# Dressing a greasy strand surface with charged edges: a three-helix minibinder on a phage ABA sandwich domain

## The site and the starting design

How does a small helical protein hold on to a surface that is oily in the middle and charged at both ends? That was the problem here. The target was a phage ABA sandwich domain-containing protein from Burkholderiaceae, possibly one domain of a longer chain. Its site offered nonpolar side chains on neighbouring strands, acidic residues towards one side, and a loop carrying basic residues on the other. A binder had to cover the oil without stranding the charges.

Target sequence: MSILETNVIDVIGVDPEKGIARLGISDHLEWGVGEVEHLNLLQDKINSYLRFLESGEIYDHYPDARHCQCEIELIAKYPLPQNAIDFVSKAKKIIADAGFGLSYKIVGRGN

The binder was a 65-residue minibinder whose second and third helices faced the target.

Starting design: MKKSAKEILKEFKEALEKAEIKQSFFVLLDFIDYVEENVEDEDILYDIMEKLLDIFDEYMKKNMQ

This is the structural model for those sequences.
């Protein structure tokens, strides 16, 4: 499961003892060719995750998350270009206003 | 004394096998953080990261459904 399946939650971790839930986006795509399409996928994926959180649907599938701080974590295989960094920064503010978190980790070298 | 790449990956596999499926994502995130903090050689660091992701993907395929 990955960023290509924008209506799917790729992975979720729930730790009720620490009060943390993390919803992972698996972004395996390179940024060079197709960067605009890639950014659109990222936008759609994040919006889908936010709807999942705001609707409370997450609690139907993962009741233990009800008292957790829920955060979206983007796991990117390739470094984000500046326009993607700017987008994530803006999205983080919107998501924080909704009561949730957004962050990312780069786990690979760029091309 | 630094752990080798082989030792890190072995420990990761062992940690995944002990984890409940709902906690396995935190195991991945913890090991990513560990590698970023403790592996100085950038080429070795990213080689380990790629292998962490491959191991985790295989783990999820076996345990999701």
């Amino acid at each position: 499961m990955s960023i290509l399946e924008t209506n799917v939650i790729d992975v979720i971790g729930v730790d009720p003892e620490k009060g943390i839930a993390r919803l992972g986006i698996s972004d395996h795509l390179e940024w060079g060719v197709g960067e605009v399409e890639h950014l659109n996928l990222l936008q759609d994926k994040i919006n889908s995750y936010l709807r999942f959180l705001e609707s409370g649907e997450i609690y139907d599938h993962y009741p233990d998350a009800r008292h957790c701080q829920c955060e979206i974590e983007l796991i990117a295989k390739y470094p984000l270009p500046q326009n993607a960094i700017d987008f994530v920064s803006k999205a983080k503010k919107i998501i924080a206003d909704a009561g949730f978190g957004l962050s990312y980790k780069i786990v690979g070298r760029g091309n | 004394m630094k752990k080798s790449a082989k030792e890190i990956l072995k420990e990761f596999k062992e940690a995944l096998e002990k984890a409940e499926i709902k906690q396995s994502f935190f195991v991945l995130l913890d090991f990513i953080d560990y590698v970023e903090e403790n592996v100085e050689d950038e080429d070795i660091l990213y080689d380990i990261m790629e292998k962490l992701l491959d191991i985790f993907d295989e783990y999820m395929k076996k345990n999701m459904q």

In the starting model, the binder's Phe25 and Phe26, on helix 2, lay over the target's strands, touching residues from Val11 to Asp15 and from Ile20 to Gly24. Lys22 paired with the target's Asp64. On helix 3, Tyr46 covered the loop at Val107, Gly108 and Arg109, near salt bridges from Glu42 and Asp43 to Arg109.

Nothing was measured at the bench: the structures were modelled, and each effect was called from a prediction model's own score for the interface. Whether any of these designs binds is unknown.

## The helix 2 and helix 3 faces

The first mutant carried p.Ile32Leu, on helix 2. The predicted effect was neutral, and the incumbent stayed. Ile32 had rested on the target's Val107; Leu32 kept that contact and added Lys105, while the binder's Leu29 let go of Lys105. One nonpolar side chain had replaced another of the same size, which probably explains the even result.

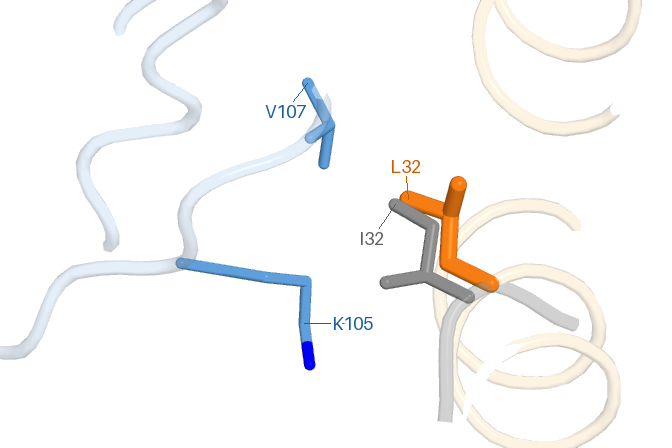
Close-up of p.Ile32Leu, with the old side chain in gray, the new one in orange, and the target's Lys105 and Val107 in blue. Here and below, any dashes link polar atoms that lie close in one sampled model; the text goes by what most predictions agree on, which may be fewer bonds.

Next came p.Ile44Val, on helix 3. By the score it was level with the incumbent, which was kept. Neither side chain had a steady contact with the target, so a slightly smaller nonpolar residue there had little to change at the interface.

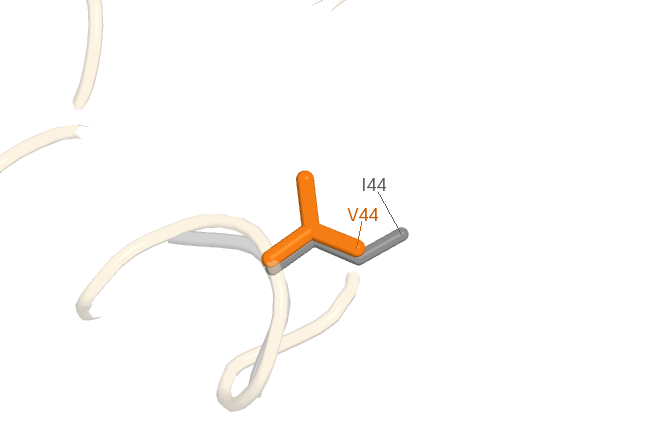
Close-up of p.Ile44Val, where no target residue is close enough to be drawn.

Another mutant combined four substitutions: p.Phe25Tyr on helix 2, and p.Asp43Glu, p.Tyr46Trp and p.Phe56Glu on helix 3. It was inferior by the score and was not carried forward. Tyr25 kept the strand contacts of Phe25 and gained hydrogen bonds, one between backbones at the target's Ile12 and one to Glu73. But the whole pose moved: Glu43 lost the salt bridge to Arg109, and Trp46 kept only a marginal touch on Val107, where Tyr46 had covered three loop residues. Position 56 still met Val11. The loss of loop contacts may have outweighed the gains, though the four substitutions cannot be separated.

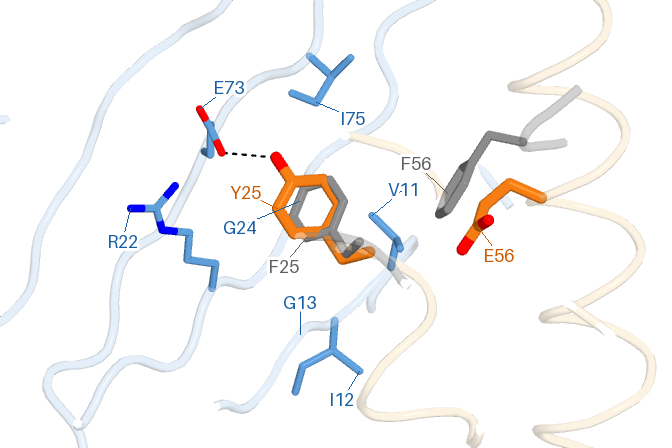
Close-up of p.Phe25Tyr and p.Phe56Glu, with the target's Val11, Ile12, Gly13, Arg22, Gly24, Glu73 and Ile75.

Two of those substitutions returned in a mutant with p.Ala19Val, p.Asp43Glu, p.Tyr46Trp and p.Met64Ile. The predicted effect was negative, and the incumbent held. This time Glu43 kept its salt bridge to the target's Arg109, and Trp46 covered the same three loop residues as Tyr46 had. Position 19, in a binder loop, touched nothing before or after, and position 64 only grazed the target's Met1. The contacts do not explain the drop.

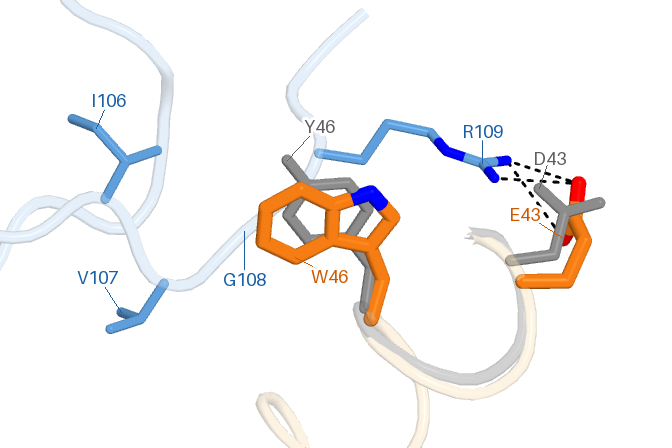
Close-up of p.Tyr46Trp and p.Asp43Glu, with the target's Ile106, Val107, Gly108 and Arg109.

Then p.Phe25Gln, p.Glu36Gln, p.Asp43Glu and p.Phe56Tyr were made together. This mutant was far inferior by the score, and the incumbent stayed. The model no longer settled on a trustworthy placement, so no new contacts can be read. What was at stake is clearer: Phe25 had covered five strand residues of the target, and Phe56 had touched Val11. Polar Gln25 was probably a poor match for that nonpolar patch, but its share of the loss was not isolated.

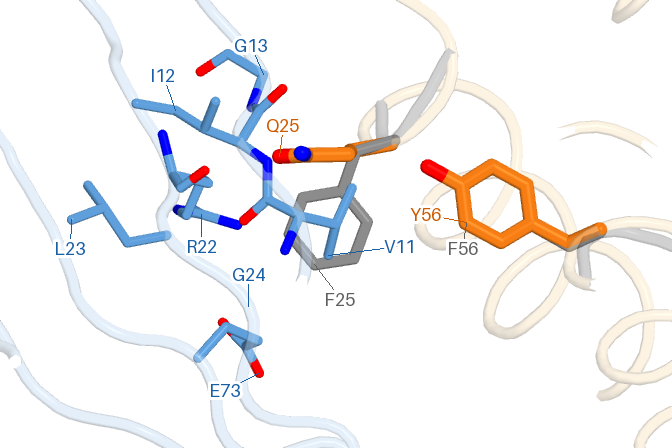
Close-up of p.Phe25Gln and p.Phe56Tyr, laid onto the earlier design's pose, with the target's Val11, Ile12, Gly13, Arg22, Leu23, Gly24 and Glu73.

In the next mutant p.Tyr46His stood alone. The predicted effect was negative, so Tyr46 remained. The His46 side chain formed hydrogen bonds to the backbone of the target's Val107 and Gly108, yet it no longer packed against Val107. The smaller, more polar ring probably gave up more nonpolar cover than the hydrogen bonds repaid.

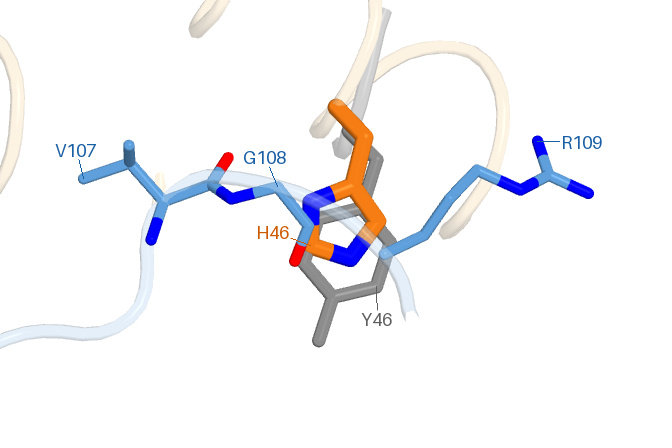
Close-up of p.Tyr46His, with the target's Val107, Gly108 and Arg109.

Position 25 was then changed by itself, with p.Phe25Met. By the score this was far inferior, and the incumbent stood. Phe25 had lain across the target's Val11, Ile12, Arg22, Gly24 and Ile75; with Met25 the predicted complex lost its definition. Methionine is nonpolar too, so oiliness alone was evidently not enough, and the flat aromatic ring was probably part of what the strands favored.

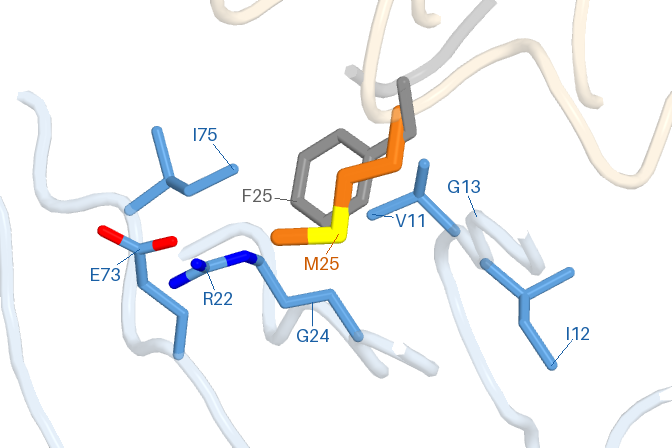
Close-up of p.Phe25Met, with the target's Val11, Ile12, Gly13, Arg22, Gly24, Glu73 and Ile75.

## The start of helix 2

Attention now moves to the target's acidic side, and to p.Gln23Lys. The predicted effect was positive, and this mutant became the new incumbent. Gln23 had made only glancing contact with the target's Val14 and Asp15. Lys23 packed against Asp15 and formed salt bridges with both Asp15 and Glu17. A positive charge facing two negative ones is the likely reason.

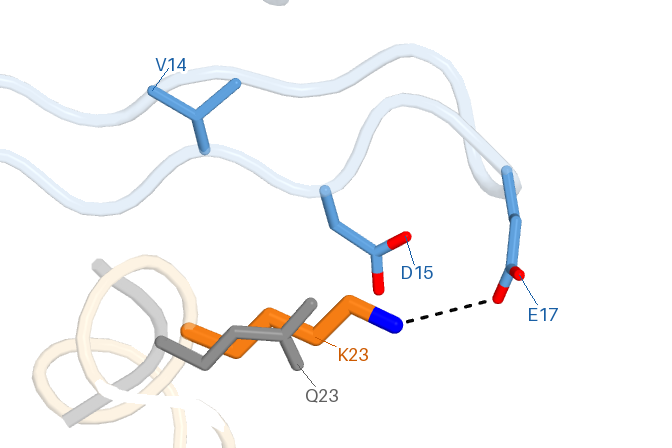
Close-up of p.Gln23Lys, with the target's Val14, Asp15 and Glu17.

With Lys23 in place, p.Lys23Ser was tried. It was far inferior to the new incumbent, and Lys23 was retained. Ser23 had no steady contact with the target, and both salt bridges were gone. Serine is short and uncharged, so it could not replace them. The binder's Phe26 also lost its contact with Ala21, while Met60 picked up one with Val11.

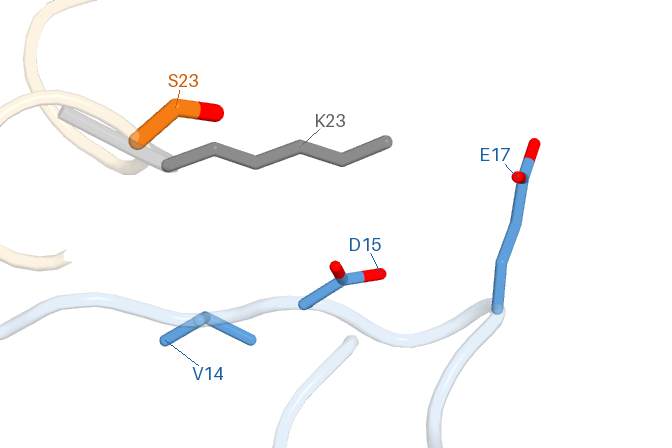
Close-up of p.Lys23Ser, with the target's Val14, Asp15 and Glu17.

One residue earlier, p.Lys22His gave a negative predicted effect, and the incumbent was kept. The backbone hydrogen bond between position 22 and the target's Val14 survived, since it does not depend on the side chain. The salt bridge to Asp64 did not, and His22 made no new contact in its place, which may account for the loss.

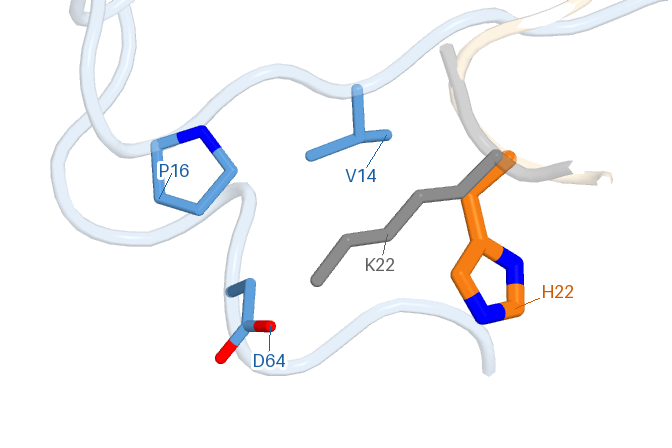
Close-up of p.Lys22His, with the target's Val14, Pro16 and Asp64.

Back at position 23, p.Lys23Asn was far inferior by the score and was dropped. Asn23 only brushed the target's Val14. Like serine, it is shorter than lysine and carries no charge, so the pairing with Asp15 and Glu17 vanished. Phe25 and Phe26 each lost a strand contact as well.

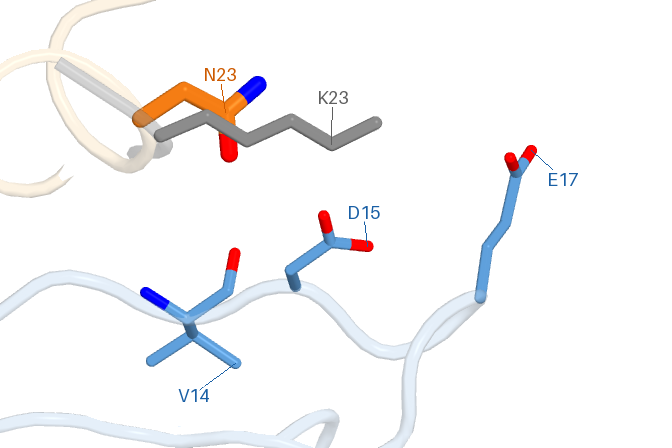
Close-up of p.Lys23Asn, with the target's Val14, Asp15 and Glu17.

What of a nonpolar residue at position 22? The substitution p.Lys22Ile was neutral by the score, and the incumbent did not change. Ile22 gave up the salt bridge to the target's Asp64 but packed against Val14 and Tyr62, with the backbone hydrogen bond to Val14 intact. The new nonpolar contacts probably offset the lost charge pair, something His22 had not managed.

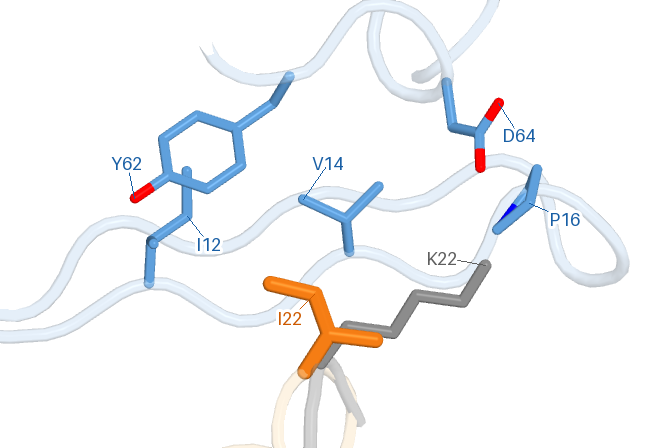
Close-up of p.Lys22Ile, with the target's Ile12, Val14, Pro16, Tyr62 and Asp64.

## The loop contact and the aromatic pair

At the loop, p.Tyr46Arg was far inferior by the score, so Tyr46 stayed. Tyr46 had covered the target's Val107, Gly108 and Arg109; Arg46 kept only Arg109. That put one positive charge beside another, a likely penalty on top of the lost packing.

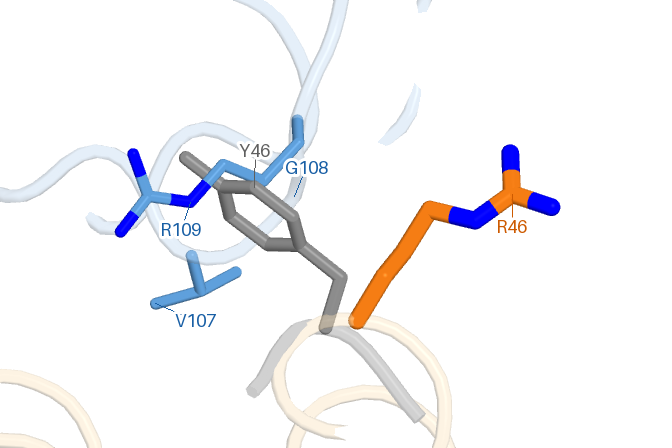
Close-up of p.Tyr46Arg, with the target's Val107, Gly108 and Arg109.

The substitution p.Tyr46His was then repeated, now beside Lys23. Its predicted effect was again negative, and the incumbent remained. The contacts changed as before: hydrogen bonds to the backbone of the target's Val107 and Gly108 appeared, and packing on Val107 disappeared. The smaller ring again seemed a poor exchange.

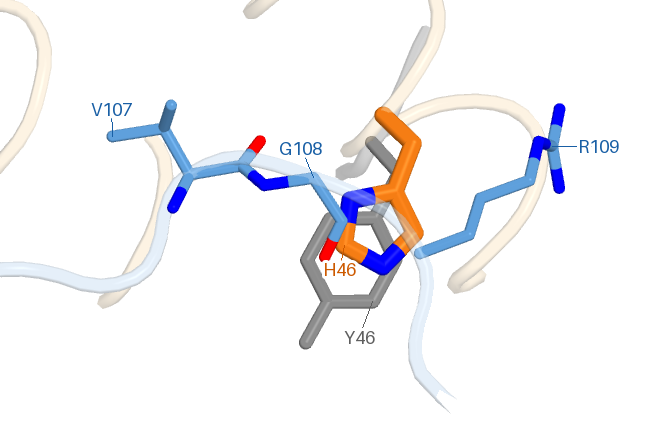
Close-up of p.Tyr46His in the incumbent with Lys23, with the target's Val107, Gly108 and Arg109.

A four-fold mutant followed: p.Ile21Pro, p.Lys23Asp, p.Phe26Ala and p.Asp43Glu. It was far inferior by the score, and none of its substitutions was kept. No dependable pose emerged. Before the change, Phe26 had covered six strand residues of the target, and Lys23 had paired with Asp15 and Glu17. Asp23 would have set a negative charge near two others, a plausible contributor, but the blame cannot be divided.

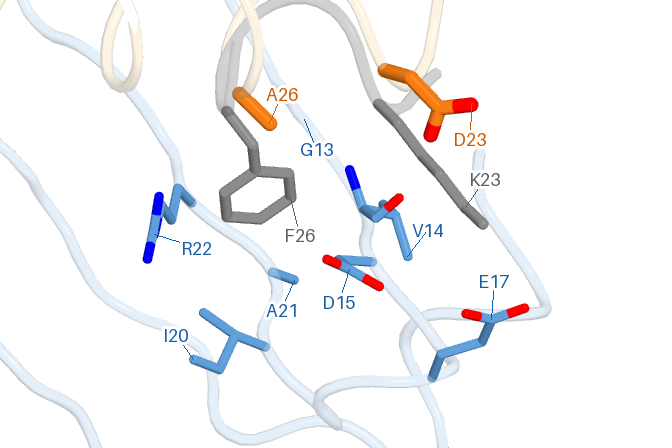
Close-up of p.Phe26Ala and p.Lys23Asp, with the target's Gly13, Val14, Asp15, Glu17, Ile20, Ala21 and Arg22.

The next mutant joined p.Phe26Tyr, p.Leu29Phe, p.Glu36Asp and p.Asp43Asn. The predicted effect was strongly negative, and the incumbent stood. Again the model gave no placement worth interpreting. Phe26 and Leu29 had both packed on the strands, and Asp43 had paired with the target's Arg109. Asn43 lacks the charge for that pairing, which may have contributed, though no substitution was tested alone.

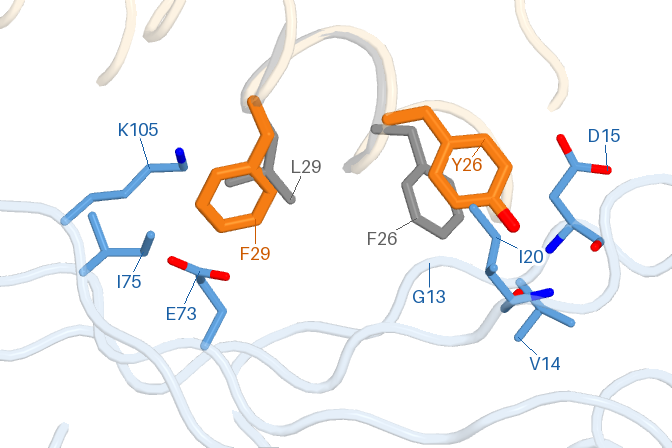
Close-up of p.Phe26Tyr and p.Leu29Phe, laid onto the earlier design's pose, with the target's Gly13, Val14, Asp15, Ile20, Glu73, Ile75 and Lys105.

## The acidic side and the outlying positions

Another mutant brought together p.Lys2Pro, p.Lys13Arg, p.Lys22Arg and p.Met60Val. It was superior by the score, and all four substitutions were carried forward in a new incumbent. Arg22 kept the backbone hydrogen bond to the target's Val14 and the salt bridge to Asp64, and added packing on Pro16. Positions 2, 13 and 60 had no steady contact with the target before or after. Arg22 is therefore the only visible gain at the interface, but its share of the improvement was not isolated.

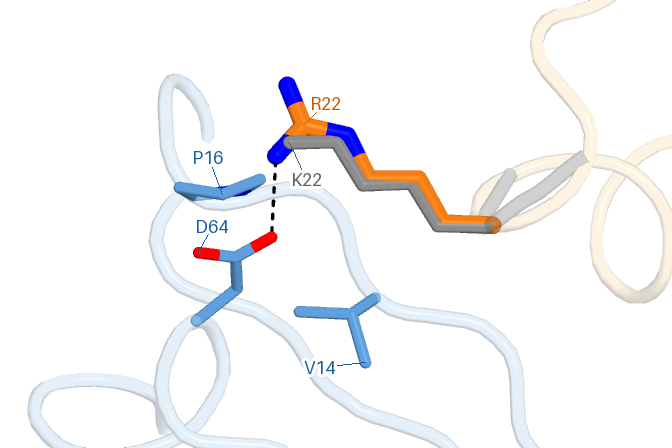
Close-up of p.Lys22Arg, with the target's Val14, Pro16 and Asp64.

That incumbent was the best design overall, predicted to be far superior to the start. It carried p.Gln23Lys, p.Lys2Pro, p.Lys13Arg, p.Lys22Arg and p.Met60Val.

Best design: MPKSAKEILKEFREALEKAEIRKSFFVLLDFIDYVEENVEDEDILYDIMEKLLDIFDEYVKKNMQ

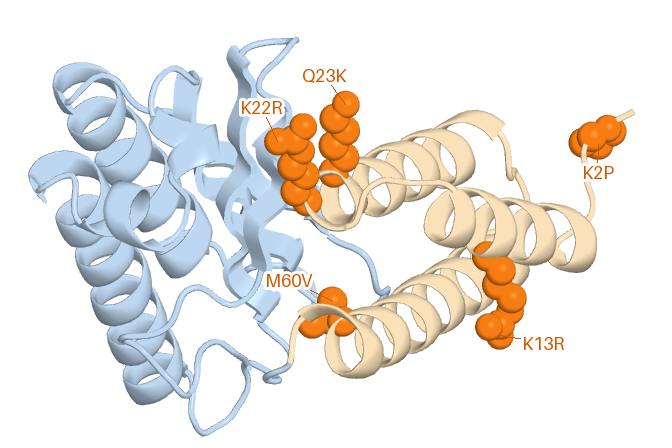
The whole final complex, with the target in pale blue, the binder in pale orange, and the side chains that differ from the start as orange spheres.

## What this target wants from a binder

The predictions favored a binder with an aromatic centre and charges matched to each side. At position 25, phenylalanine was best over the target's strands: methionine alone was strongly unfavorable, while tyrosine and glutamine appeared only in groups that lost. Phe26 covered much of the same surface, but alanine and tyrosine there were tried only in company, so its importance is inferred.

On the acidic side, position 23 favored lysine, facing Asp15 and Glu17. Glutamine was inferior to it, and serine and asparagine far inferior. Position 22 was more forgiving. Lysine and isoleucine scored alike, histidine was worse, and arginine came with a better design. A long positive side chain or a nonpolar one seems suitable.

At the target's loop, Tyr46 was the favored residue. Histidine lost twice, arginine lost badly, and tryptophan sat only in losing groups. Asp43 is worth keeping for its pairing with Arg109, although its replacements were never tested alone. Position 32 accepted isoleucine or leucine, and position 44 accepted isoleucine or valine.

For a new binder here, the predictions favor keeping the aromatic rings over the strands and the loop, and placing positive charge towards Asp15 and Asp64. They advise against short neutral residues at position 23 and added positive charge beside Arg109.